The target is the Polymerase nucleotidyl transferase domain-containing protein.

Target sequence: MNKKNKPGHKQIIQRIVEKIKNNYNPEKIILFGSYAWGNPTKDSDIDLFIVKDTDEKPGDRQISVREILDEENALFALEPLIYTPEETEKRLKLGDGFIKKIFDKGVVVYG

Starting nanobody sequence: EVQLVESGGGLVQAGGSLRLSCVASGIGSDGDAMAWYRQPPGNERDWVATIFDGYKFYADSVKGRFTVSRDNAKNTLYLQMNSLEPEDTATYYCWDLFYMIWGQGTLVTVSS

Every structure and effect described here comes from computational prediction rather than measurement.

Trial 1 changed binder Ser29 to Asp in CDR1 (numbering runs sequentially along each chain). The serine had no consistent contact with the target. Compared with the starting design, the predicted binding outcome was a large gain. Asp29 formed a salt bridge with target Lys10, and binder Leu97 and Phe98 gained backbone hydrogen bonds to target His9. A second carboxylate beside binder Asp30 probably helped anchor the loops to this helix. The variant became the parent sequence.

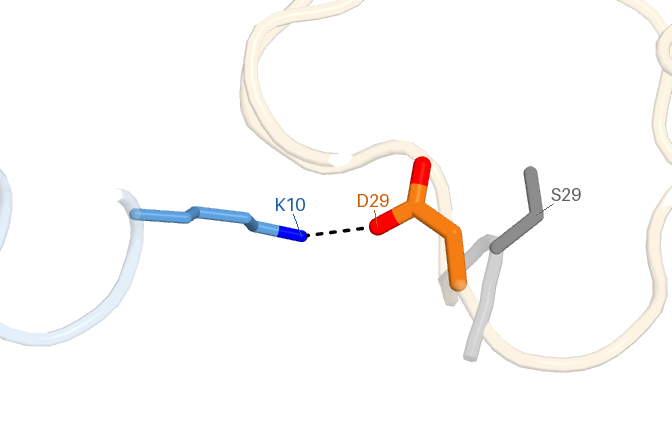
Ser29 to Asp, with the old side chain in gray, the new one in orange and target Lys10 in blue. Dashes in these pictures mark polar contacts in a single prediction; a bond that most other predictions lack is treated as absent in the text.

Trial 2 combined Ala33 to Ile in CDR1 with Phe57 to Tyr in CDR2. Ala33 had rested against target Lys10, and Phe57 had lain along target Val108 through Gly111. The variant was predicted to bind much less strongly than the parent sequence. It could not be placed reliably on the target, so no contacts were available to explain the loss.

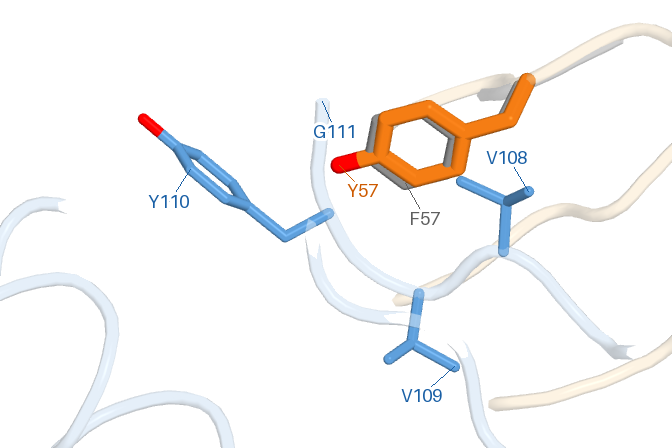
Phe57 to Tyr, beside target Val108 through Gly111.

Trial 3 repeated Ala33 to Ile and Phe57 to Tyr and added Phe98 to Glu in CDR3. Phe98 had touched target Lys10 and made a backbone hydrogen bond to His9. Next to the parent sequence, this variant was expected to bind better. Glu98 kept both contacts and added a salt bridge to Lys10, Ile33 reached target Gln14 as well as Lys10, and Tyr57 covered the same stretch as before. Only Glu98 distinguished this design from trial 2, so it accounted for the recovery, probably by complementing the lysine's charge. All three mutations were carried forward.

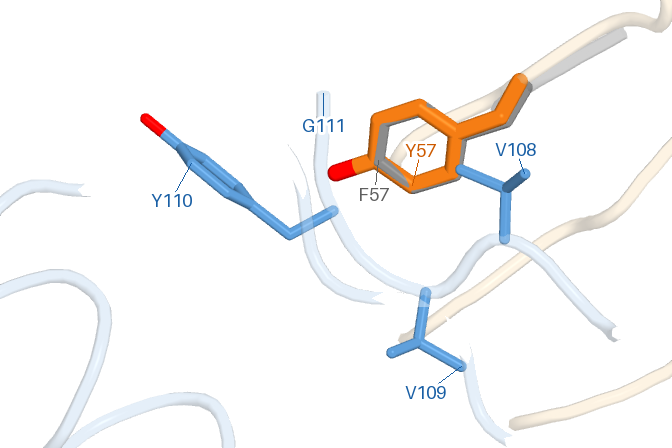
Phe57 to Tyr, with target Val108, Val109, Tyr110 and Gly111.

Trial 4 made Gly31 to Asp and Asp32 to Asn in CDR1, and Leu97 to Val in CDR3. Gly31 had no regular partner, Asp32 had a salt bridge with target Lys10, and Leu97 had nestled against target His9, Lys10 and Ile13. The computed outcome for binding was a loss. The binder shifted, with Asp31 and Asn32 hydrogen bonding to target Gln14 and Gln11, respectively, and Val97 meeting target Ile13 and Leu31. Binder Asp53 lost its bond to Gln14 and approached target Glu18, where the like charges may have repelled.

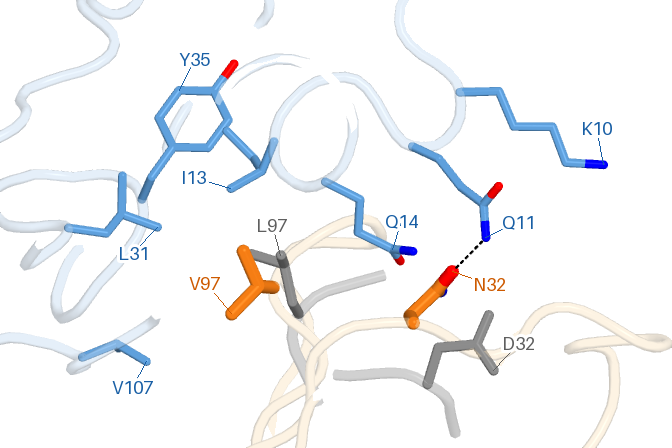
Leu97 to Val and Asp32 to Asn, near target Lys10, Gln11, Ile13 and Leu31.

Trial 5 made only Gly31 to Asp and Leu97 to Val, again replacing the leucine that touched target His9, Lys10 and Ile13. This variant was also predicted to bind less strongly than the parent sequence. A similar shift appeared, so the setback did not require Asn32. The shorter valine may have lost its hold on His9 and Lys10, or replacing the flexible glycine may have reshaped CDR1.

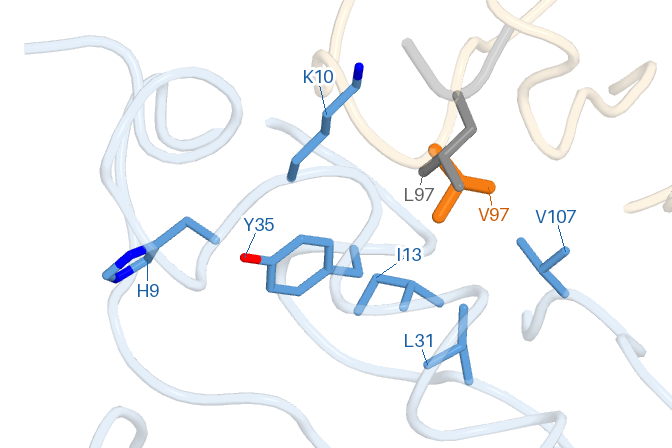
Leu97 to Val, near target His9, Lys10, Ile13 and Leu31.

Trial 6 paired Asp32 to Asn with Tyr55 to Asp in CDR2. Asp32 had bridged to target Lys10, while Tyr55 had only grazed target Lys21. Relative to the parent sequence, the modelled binding was better. Asn32 held Lys10 through a hydrogen bond, and Asp55 remained at the fringe of Lys21. A neutral amide may have eased crowding among the acids around Lys10, though the effects of the two mutations could not be separated. Both entered the parent sequence.

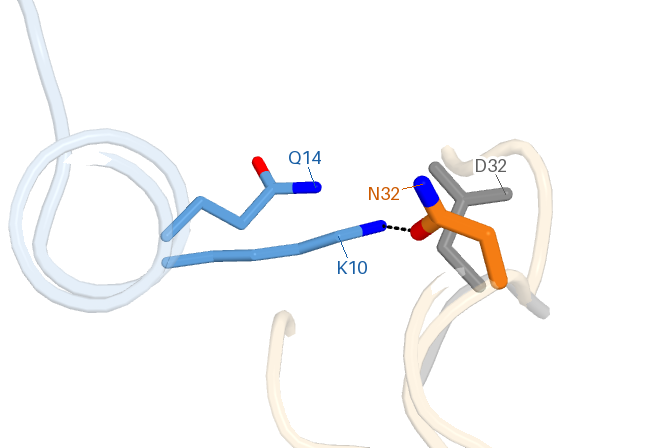
Asp32 to Asn, with target Lys10 and Gln14.

Trial 7 made Ile33 to Leu and Glu98 to Asp. Ile33 had touched target Lys10 and Gln14, and Glu98 had contacted target His9 and Lys10. The predicted binding outcome was a large loss. Leu33 moved to target Ile13 and Val109, Asp98 bonded to the backbone of target Ile12 and Ile13, and binder Trp47 lost its backbone hydrogen bond with target Asp104. Modest changes in branching and length were apparently enough to displace even the framework.

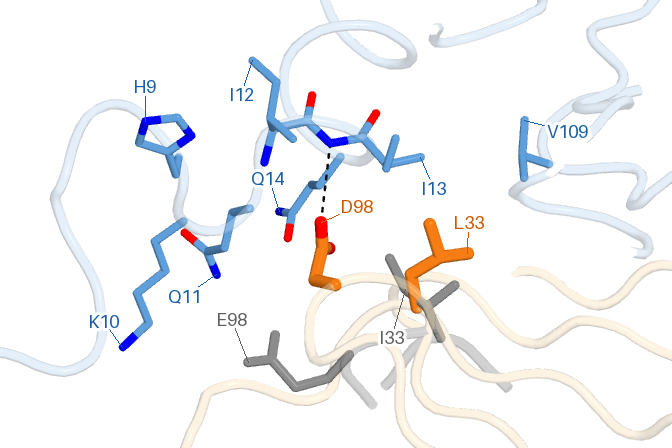
Glu98 to Asp and Ile33 to Leu, with target His9 through Gln14 and Val109.

Trial 8 combined Asp30 to Glu and Asn32 to Tyr in CDR1 with Met100 to Ser in CDR3. Asp30 and Asn32 had both held target Lys10, and Met100 had lain against target His9, Tyr35 and Pro40. The variant was expected to bind much less strongly. Glu30 and Tyr32 both left Lys10, the tyrosine turning to target Gln14 and Glu18, and Ser100 reached only Pro40. The disrupted lysine site and the lost nonpolar packing were both plausible causes.

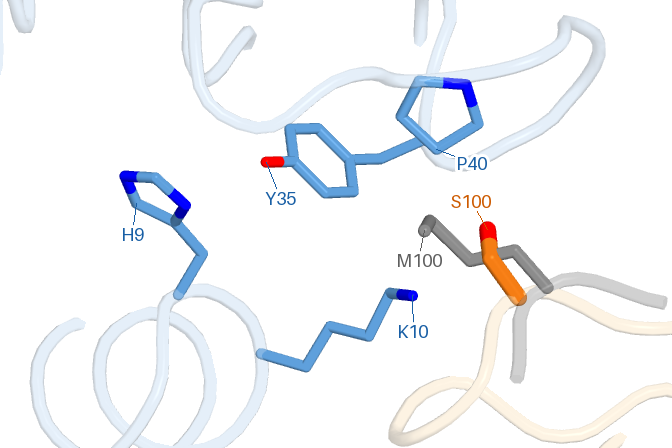
Met100 to Ser, near target His9, Tyr35 and Pro40.

Trial 9 made Phe52 to Glu in CDR2 and Tyr99 to Ala in CDR3. Phe52 had covered target Gln14, Val17 and Val109, whereas Tyr99 had no lasting target contact. Next to the parent sequence, predicted binding was far worse. Glu52 formed a salt bridge with target Lys21 but sat near the like-charged Glu18, and binder Asp29 and Asp30 lost their bridges to target Lys10. A carboxylate probably suited this largely nonpolar patch poorly, although Ala99 could also have unsettled CDR3.

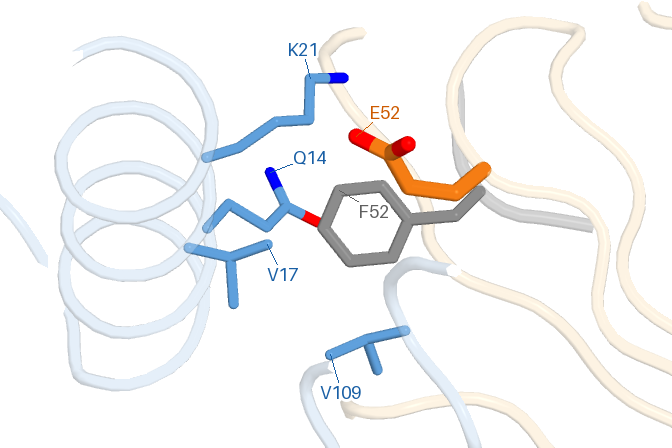
Phe52 to Glu, with target Gln14, Val17, Lys21 and Val109.

Trial 10 paired Phe52 to Trp with Glu98 to Asp, replacing the ring on target Gln14, Val17 and Val109 and the acid beside target His9 and Lys10. The computed binding outcome was a large loss. The binder moved, Trp52 traded Val109 for target Glu18, and Asp98 slid toward target Gln11, Ile13 and Gln14. Binder Asp29, Asp30 and Asn32 all lost their bonds to Lys10. Asp98 had also accompanied a shift in trial 7, which suggested that glutamate's length mattered, but it was never tested alone.

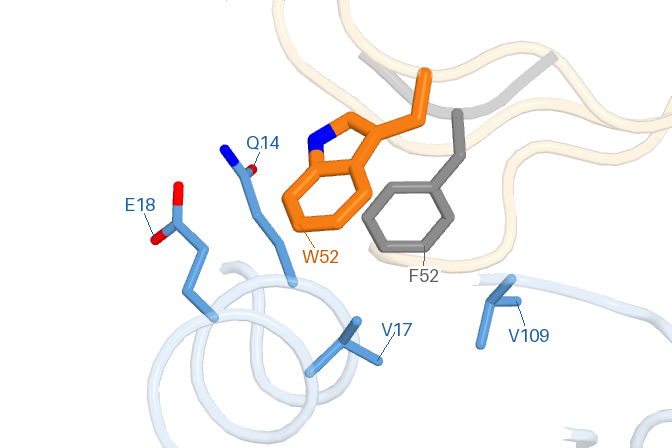
Phe52 to Trp, with target Gln14, Val17, Glu18 and Val109.

Trial 11 made a single mutation, Tyr57 to Met. The tyrosine had spanned target Val108 through Gly111. The variant was predicted to bind much less strongly. Met57 touched Val108 and Val109 but missed Tyr110 and Gly111, and binder Phe52 lost contact with Val109. A broad, rigid ring probably covered the end of this strand in a way that a flexible chain could not.

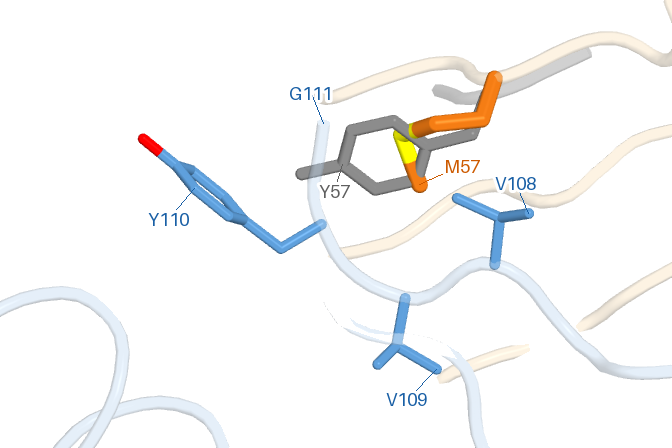
Tyr57 to Met, beside target Val108 through Gly111.

Trial 12 changed Tyr57 to Asn, at the same contact with the target strand. Compared with the parent sequence, this variant was expected to bind far worse. No dependable bound arrangement emerged. A small polar side chain presumably could not replace the ring's packing, in keeping with the methionine result.

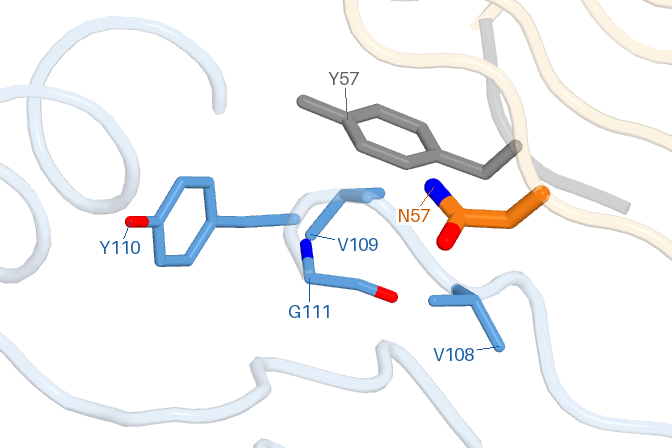
Tyr57 to Asn, with target Val108 through Gly111.

Trial 13 combined Gly31 to Met, Thr50 to Asn and Tyr57 to Val. Gly31 had brushed target Lys10, and Tyr57 had covered the strand's end. Thr50, in CDR2, had touched target Val107 and Val108 and hydrogen bonded to the Val108 backbone. The predicted outcome for binding was a large loss. The binder's position was too uncertain to assign contacts. Losing the ring at position 57 may have been sufficient, so little could be learned about the other two mutations.

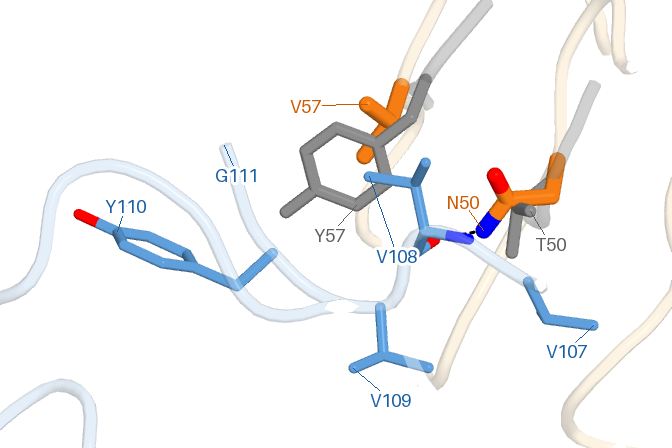
Tyr57 to Val and Thr50 to Asn, with target Val107 through Gly111.

Trial 14 made Gly31 to Ser, Tyr57 to Phe and Leu97 to Phe. On the target, Gly31 had skimmed Lys10, Tyr57 had lain along the strand, and Leu97 had met His9, Lys10 and Ile13. The variant was modelled as binding much less strongly. Phe57 preserved the strand contacts, but Phe97 moved to target Leu31 and Tyr35 as the binder shifted and CDR1 lost contacts with Lys10. Both smaller and larger residues at position 97 had thus left His9, hinting that leucine fitted best, although each came with a mutation of Gly31.

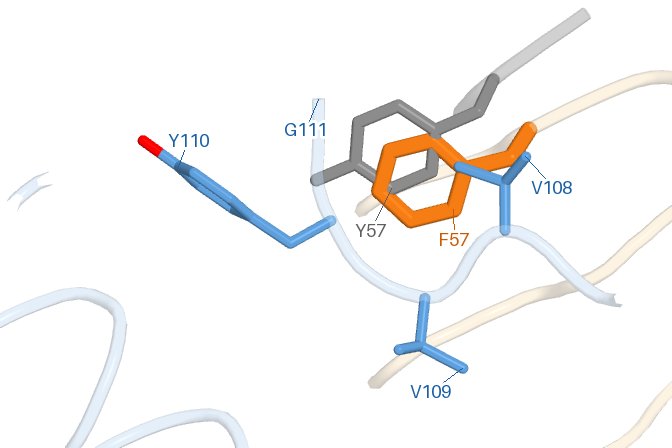
Tyr57 to Phe, beside target Val108 through Gly111.

Trial 15 paired Phe52 to Trp with Met100 to Leu. Phe52 had touched target Gln14, Val17 and Val109, and Met100 had touched target His9, Tyr35 and Pro40. Next to the parent sequence, computed binding was far worse. Trp52 again exchanged Val109 for target Glu18, and Leu100 exchanged His9 for target Thr41. The displaced binder lost salt bridges from its Asp30 to target Lys10 and from its Glu44 to target Lys105. Tryptophan may have been too bulky here, though neither trial containing it isolated its effect.

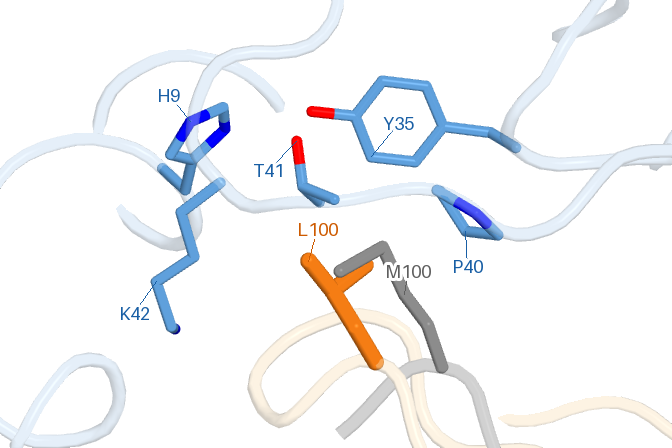
Met100 to Leu, near target His9, Tyr35, Pro40 and Thr41.

Trial 16 made Asp30 to Trp and Glu98 to Leu. Asp30 had formed a salt bridge with target Lys10, and Glu98 had contacted target His9 and Lys10. The expected binding outcome was a large loss. Trp30 found no stable partner, Leu98 lay against target Lys10 and Gln11, and binder Asp29, Asn32 and Ile33 lost their interactions with the lysine. Replacing two acids with hydrophobic residues probably removed much of the attraction that organized this site.

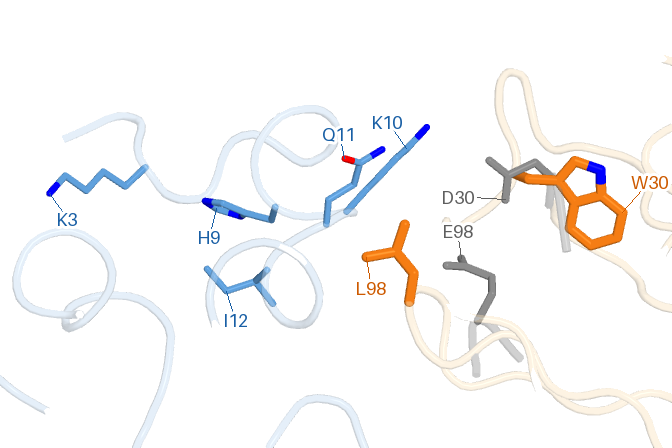
Glu98 to Leu and Asp30 to Trp, near target His9, Lys10 and Gln11.

The best design overall was the parent sequence established in trial 6, which was predicted to bind far better than the starting nanobody and had a confidently modelled interface. It carried Ser29 to Asp, Asp32 to Asn, Ala33 to Ile, Tyr55 to Asp, Phe57 to Tyr and Phe98 to Glu.

Final sequence: EVQLVESGGGLVQAGGSLRLSCVASGIGDDGNIMAWYRQPPGNERDWVATIFDGDKYYADSVKGRFTVSRDNAKNTLYLQMNSLEPEDTATYYCWDLEYMIWGQGTLVTVSS

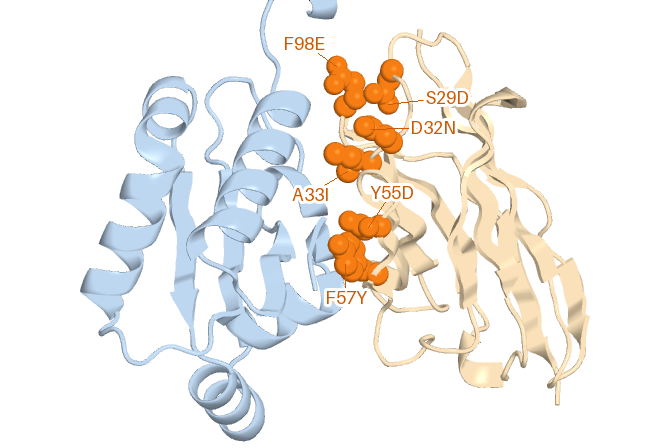
The final complex, with the target in pale blue, the binder in pale orange and the side chains that differ from the start as orange spheres.

The predictions favored a binder that surrounded target Lys10 with acidic and polar side chains: Asp29 and Asp30 for salt bridges, Asn32 for a hydrogen bond and Glu98 alongside. Nonpolar binder residues completed this site, with Ile33 and Leu97 against the same helix and Met100 reaching target His9, Tyr35 and Pro40.

They also favored aromatic rings in CDR2, with Phe52 spanning target Val17 and Val109 and Tyr57 lying along target Val108 through Gly111, where phenylalanine made the same contacts. Binder Thr50 and framework residues Tyr37 and Trp47 held the adjoining target stretch from Asp104 to Val108, while binder Glu44 and Asp46 paired with target Lys105. The framework was never mutated, so its importance was inferred from contacts alone.

The clearest thing to avoid, according to the predictions, was a non-aromatic residue at binder position 57. On the weaker evidence of combined mutations, they also disfavored charge or extra bulk at 52, a shorter acid or a hydrophobic residue at 98, and replacement of Asp30, Gly31, Leu97 or Met100. Many of the designs predicted to bind less well made new contacts elsewhere while loosening their hold on target Lys10, and those contacts never made up the difference.